The target is the ribonuclease P protein component from Helicobacter.

Target sequence: MQQSTNTKHKKIDTLKNSYEFDIVFKNGLRFNRDFMAIYAMPLRDFIFHLRKKKQYNRFIESKMLLGFSINKKVAKACKRNLIRRRIKAVMQEYGTKYRGYAFVFICRKGISDYDFIALKKHILYSTKKLTQARNITENK

Starting minibinder: PSEEAIELAKRLGREVVDAGERGEDADALVDRLVELGDAGTDAAPVFRRAFWVTFDYQEMGASAEEARRRLEALQ

Predicted complex (target, then binder):
């Protein structure tokens, strides 16, 4: 008998391959700031593009996808991991209304100057705008 | 989109479901839906909707009856 996997964070997957990031960059909407850019696109559109590329869909059970692009020049490895964990924590805790999307977070120099509360506020504002703008665009 | 395009989307989708009920491979039919759904025409959205009906049938547990009903409703 399989154990239940109903925990929310098990339904969030991470982008790993360059072609996965490329889909989001080419097809998503962008919200940009000096320290971070965020791309978003509907998850179903992302899966459609995987099929178009004839790539294996490892995301069948996923409710949200997160990609992280943090250049080594931005911070040391331990700090880059901390940045990823903080963003993922925000998306896990507050992202239930953003289920059905793929996001890519591009982190730039200066992001470490922001405490967690400021980063969280920016992420929540940006993801709200990206999902609302996408809905308007998709209706056309 | 043209009535011909809508009917083609319905037909391809139904063929995917029929093949699945026979235990047969439908990849070529799904490829056709993807090609037409990516074509940049005014009909592409109906082919994408048909693709999603077949995806829900093949991967997400939708019944053949539900899939056929959704395909018949395409516009």
């Amino acid at each position: 008998m399989q154990q239940s996997t109903n925990t929310k964070h098990k339904k969030i997957d991470t982008l790993k391959n360059s072609y996965e990031f490329d889909i989001v960059f080419k097809n998503g909407l962008r919200f940009n700031r000096d320290f971070m850019a965020i791309y978003a696109m509907p998850l179903r559109d992302f899966i459609f593009h995987l099929r178009k590329k004839k790539q294996y869909n490892r995301f069948i059970e996923s409710k949200m996808l997160l990609g992280f692009s943090i250049n080594k020049k931005v911070a040391k490895a331990c700090k880059r991991n901390l940045i990823r964990r903080r963003i993922k924590a925000v998306m896990q805790e507050y992202g239930t209304k953003y289920r059905g999307y793929a996001f890519v977070f591009i982190c730039r120099k200066g992001i470490s100057d922001y405490d967690f509360i400021a980063l969280k506020k920016h992420i929540l504002y940006s993801t709200k705008k990206l999902t609302q703008a996408r809905n308007i665009t998709e209706n056309k | 989109p043209s009535e011909e395009a809508i009917e083609l989307a319905k037909r391809l989708g139904r063929e995917v479901v029929d093949a699945g009920e026979r235990g047969e491979d439908a990849d070529a039919l799904v490829d056709r839906l993807v090609e037409l759904g990516d074509a940049g025409t005014d009909a592409a959205p109906v082919f994408r909707r048909a693709f999603w009906v077949t995806f829900d049938y093949q991967e997400m547990g939708a019944s053949a009856e539900e899939a056929r009903r959704r395909l018949e409703a395409l516009q």

All structures here, and all verdicts on whether a change helps binding, harms it or leaves it alone, are computed rather than measured.

## Candidate 1: V34T

Problem: What does V34T, in the binder's second helix, do to the starting design?

Solution: It scores far below the start, which remains the template, the design that receives the next change. Valine lies against target F48, R51 and K52, whereas the threonine version cannot be placed reliably. The two side chains are similar in size, so the hydroxyl probably suits this nonpolar contact poorly.

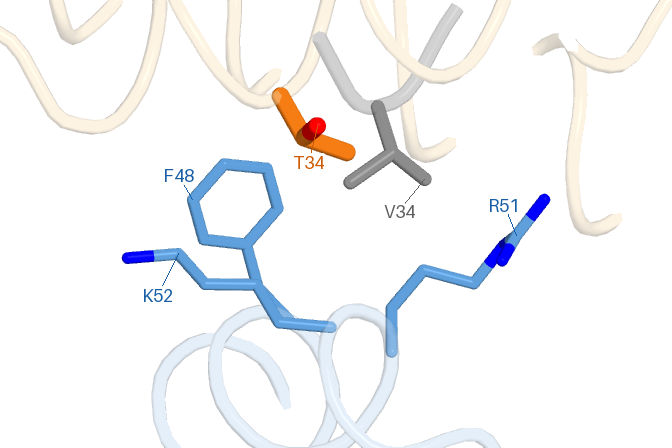
V34T beside target F48, R51 and K52, with the old side chain gray, the new one orange and target residues blue. Only one of the repeated predictions is pictured each time, with dashes for its possible hydrogen bonds; a bond that most other predictions lack is treated as absent in the text.

## Candidate 2: D27E and D38V

Problem: How does helix 2 respond to D27E together with D38V?

Solution: The pair lands far below the template, with no dependable binding arrangement. Binder D27 had a backbone hydrogen bond with target R51, while D38 touched target F48 and formed a salt bridge with K52. Valine cannot keep that bridge, but either change could be responsible.

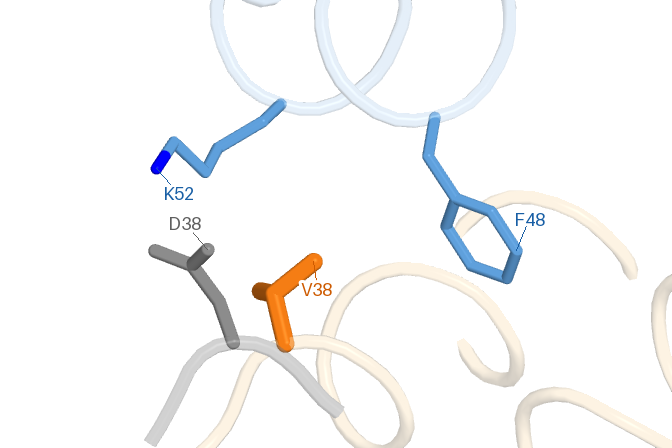
D38V with target F48 and K52.

## Candidate 3: V30E

Problem: What if V30E puts a negative charge on helix 2?

Solution: The candidate scores far below the template. Valine rested against target R51, and although glutamate might in principle pair with arginine, no convincing complex emerges. Nonpolar contact with the arginine may matter more here.

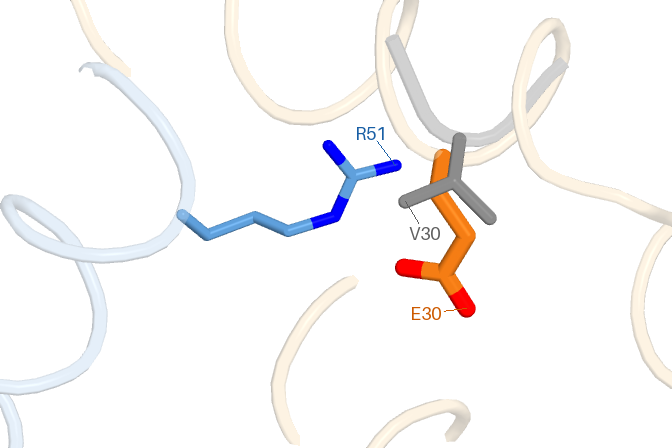
V30E with target R51.

## Candidate 4: R48L

Problem: In helix 3, what follows from R48L?

Solution: This one scores below the template. Binder R48 lay against target F48, and with leucine the binder's placement becomes uncertain. Arginine's reach or its charge may be what is missed.

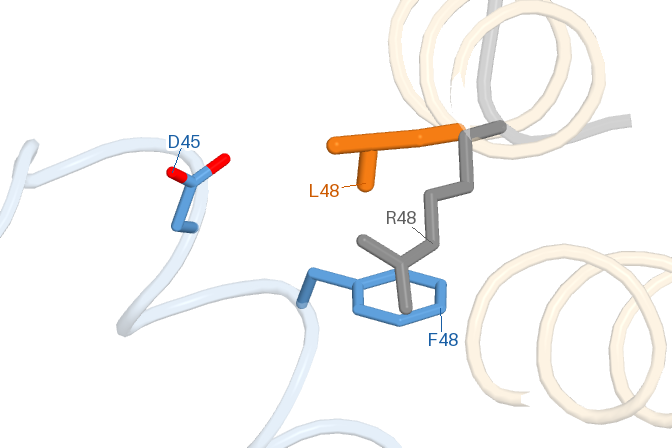
R48L with target D45 and F48.

## Candidate 5: W52D

Problem: W52D trades a large ring in helix 3 for a small acid. Where does it score?

Solution: Far above the template, which it replaces. Tryptophan touched target R44 and I47; aspartate keeps the R44 contact, though it sits near the like charge of target D45. The binder shifts, bringing its F51 against target I47 and its F55 against target L43 and R44. Binder F51 leaves target R51, and binder D31 loses its salt bridge to target K54. The gain may come from better seating of the phenylalanines more than from aspartate itself.

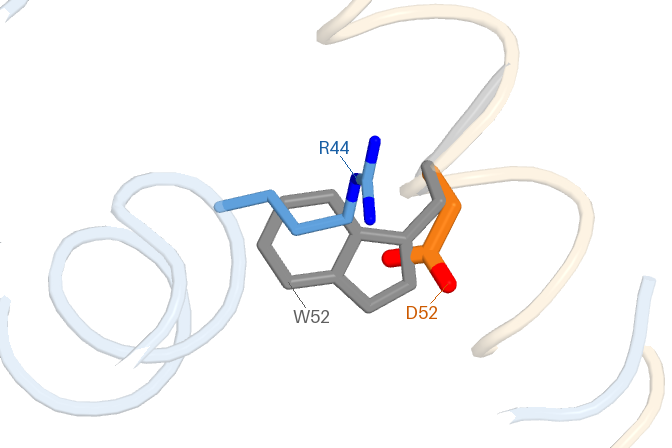
W52D with target R44, the old binder laid onto the new pose.

## Candidate 6: G37I

Problem: What comes of adding a branched side chain to helix 2 with G37I?

Solution: The result falls below the template. Glycine only grazed target F48. Isoleucine makes fuller contact, and binder E59 gains a hydrogen bond to target Y56, but binder D38 and R48 both lose target F48, and binder F51 loses target I47. The added bulk seems to displace useful neighbours.

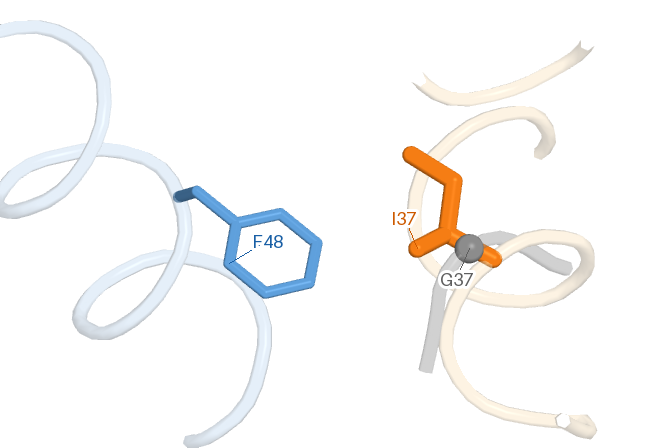
G37I with target F48.

## Candidate 7: D27S and D52Y

Problem: Suppose two acids go at once, through D27S in helix 2 and D52Y in helix 3. What then?

Solution: The candidate scores above the template, and both changes carry forward. Serine only brushes target R51, giving up aspartate's salt bridge and backbone hydrogen bond. Tyrosine lies against target R44 and D45 and hydrogen-bonds to D45. Elsewhere, binder D56 loses its bridge to target R44, and binder R70 comes near that same positive charge. Replacing repulsion from D45 with a hydrogen bond plausibly outweighs these costs, though neither change is tested alone.

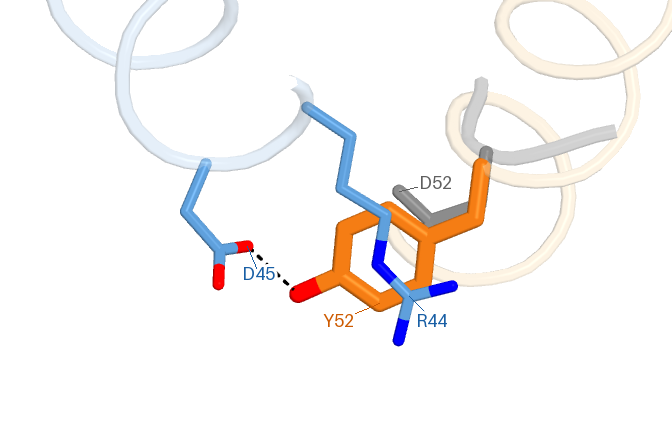
D52Y with target R44 and D45.

## Candidate 8: V34F

Problem: How does an aromatic ring in helix 2, V34F, compare with valine?

Solution: It scores far below the template. Phenylalanine meets the same target F48, R51 and K52, but binder V30, D38 and F51 lose target R51, F48 and I47, respectively. New contacts, including a restored bridge from binder D56 to target R44, do not compensate. The ring is probably too large for this spot.

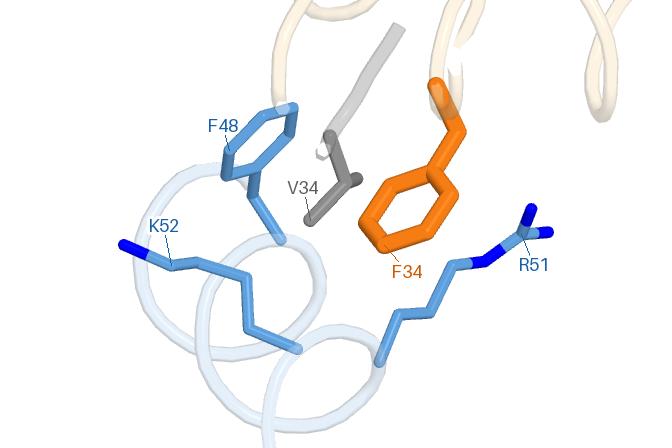
V34F with target F48, R51 and K52.

## Candidate 9: V34I and G37A

Problem: What about V34I with G37A, each adding one carbon to helix 2?

Solution: They score about level with the template, which stays. Isoleucine keeps valine's contacts with target F48, R51 and K52, and alanine meets F48 more fully than glycine did. Binder D38 loses target F48 and binder F51 loses target I47, so gains and losses may cancel.

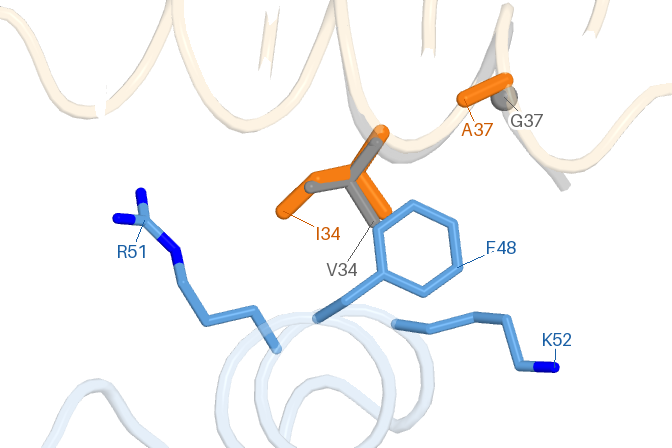
V34I and G37A with target F48, R51 and K52.

## Candidate 10: D31L and Y52L

Problem: Where do two leucines, D31L in helix 2 and Y52L in helix 3, leave the design?

Solution: Far below the template, and without a trustworthy placement. Leucine can reproduce neither the salt bridge from binder D31 to target R51 nor the hydrogen bond from binder Y52 to target D45. Either loss, or both, could explain the drop.

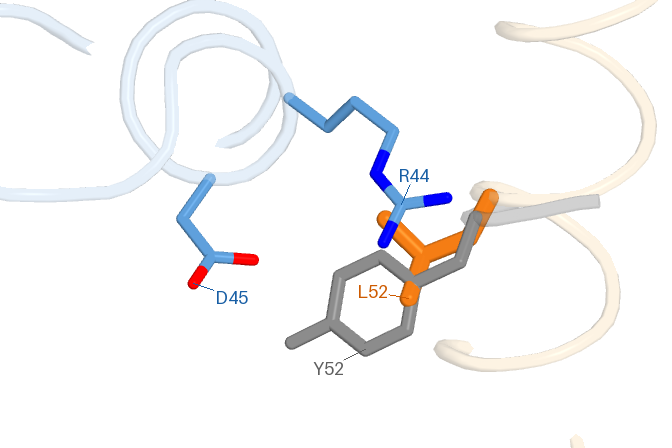
Y52L with target R44 and D45.

## Candidate 11: E59Q

Problem: E59Q turns an acid in helix 3 into an amide. What is the effect?

Solution: It scores above the template and takes its place. Glutamate formed a salt bridge with target K63. Glutamine instead hydrogen-bonds to the backbone of target F59 and S62, rests against I60 and has a backbone hydrogen bond with K63. An amide can donate hydrogen bonds as well as accept them, which likely suits this target loop.

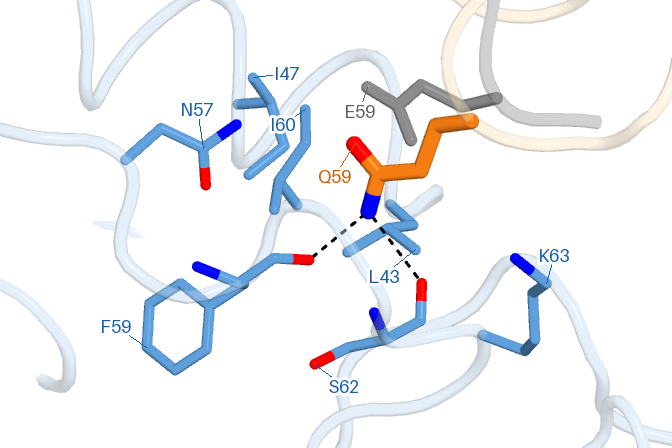
E59Q with target L43, I47, N57, F59, I60, S62 and K63.

## Candidate 12: Q59W

Problem: At the same position, how does Q59W fare?

Solution: Tryptophan scores below the template. It touches target I60 and E61 and retains the backbone bond with K63, but glutamine's bonds to the backbone of target F59 and S62 disappear. Those bonds appear to be worth more than a broad ring.

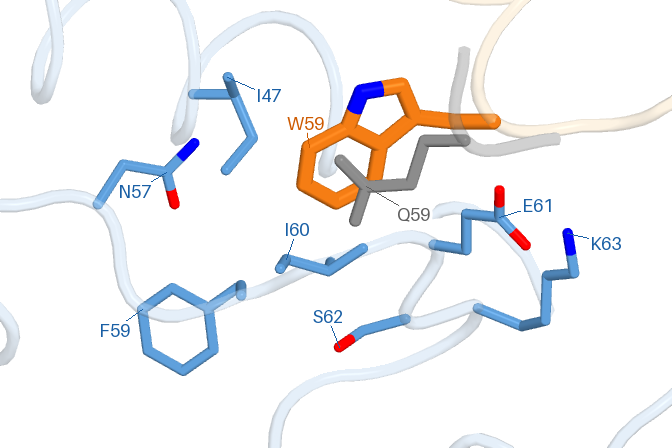
Q59W with target I47, N57, F59, I60, E61, S62 and K63.

## Candidate 13: Y52F and M60Q

Problem: What happens when helix 3 receives both Y52F and M60Q?

Solution: The candidate drops far below the template. Phenylalanine still touches target R44 and D45 but lacks the hydroxyl that bonded to D45. Methionine lay against target K63 and R99, whereas glutamine hydrogen-bonds to R99, and binder Q59 gains a bond to the backbone of target I60. The missing hydroxyl, the lost methionine contacts or both may be the cause.

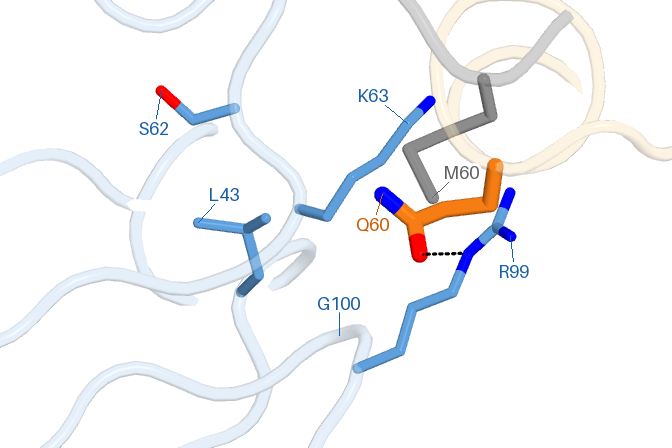
M60Q with target L43, S62, K63, R99 and G100.

## Candidate 14: S27L

Problem: Back in helix 2, where does S27L score?

Solution: About even with the template, so serine stays. Leucine settles against target R51, which serine hardly reached. Binder D31 gains a bridge to target K54 and binder Q59 a hydrogen bond to target N57, while binder V30 loses target R51. The exchange brings no clear predicted benefit.

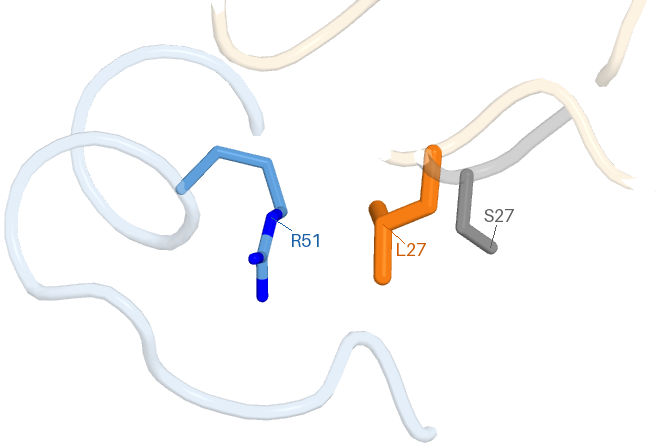
S27L with target R51.

## Candidate 15: D38E

Problem: What does lengthening an acid in helix 2, D38E, do?

Solution: The score is essentially unchanged, and the template stands. Glutamate keeps aspartate's contact with target F48 and K52 but not its salt bridge to K52, suggesting that this bridge is dispensable.

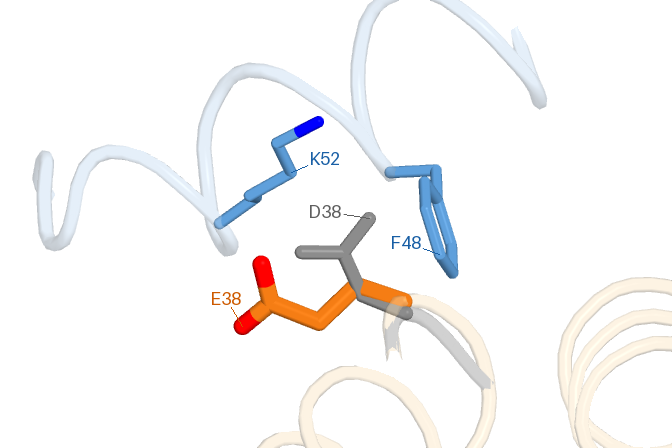
D38E with target F48 and K52.

## Candidate 16: F55D

Problem: F55D exchanges another helix 3 ring for a small acid. How does it fare?

Solution: It scores far below the template. Phenylalanine spanned target L43, R44 and I47; aspartate touches only R44, and the binder shifts. A short, charged side chain is presumably a poor cover for the nonpolar L43 and I47.

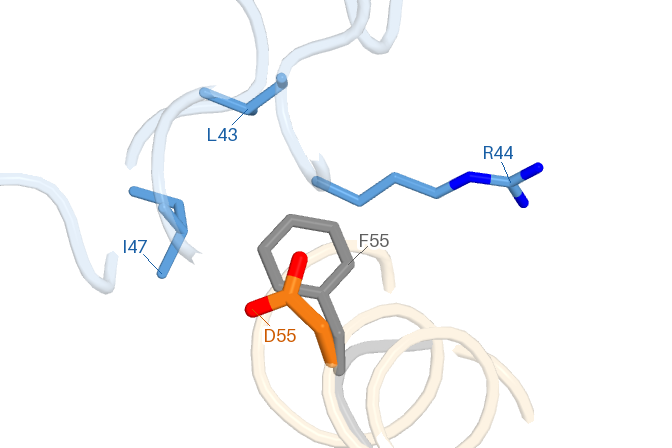
F55D with target L43, R44 and I47.

## What the predictions favor

The best design is candidate 11, which scores far above the start and differs from it by D27S, W52Y and E59Q.

Final sequence: PSEEAIELAKRLGREVVDAGERGEDASALVDRLVELGDAGTDAAPVFRRAFYVTFDYQQMGASAEEARRRLEALQ

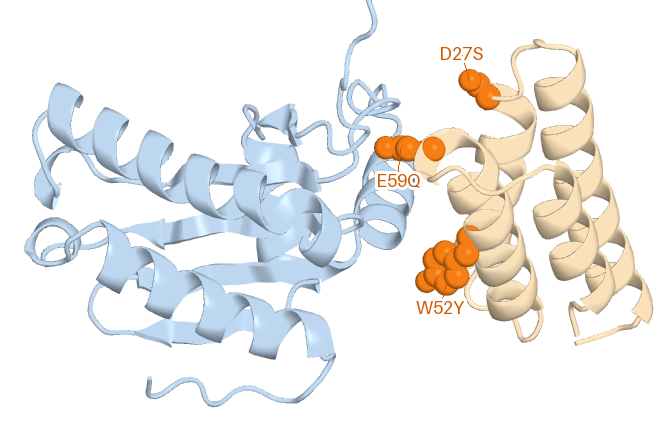
The whole final complex, with the target pale blue, the binder pale orange and side chains that differ from the start as orange spheres.

The predictions favor nonpolar cover for the target's helical surface. Binder F51 and F55 supply rings over target L43, R44, I47 and F48, while binder V30 and V34 supply compact side chains around target F48, R51 and K52. Binder M60 lies against target K63 and R99.

Around this core, the favored polar groups are an amide at binder position 59 for the target loop's backbone and, probably, a tyrosine at 52 for target D45. The best design also keeps binder R48, which meets target F48 and bridges to D45, and binder D31, which bridges to target R51. Binder position 38 accepts either acid, and 27 accepts serine or leucine.

On the binder, the predictions argue against an acid at 30 or 55, threonine or a large ring at 34, a bulky branch at 37, leucine at 48, and tryptophan at 52 or 59.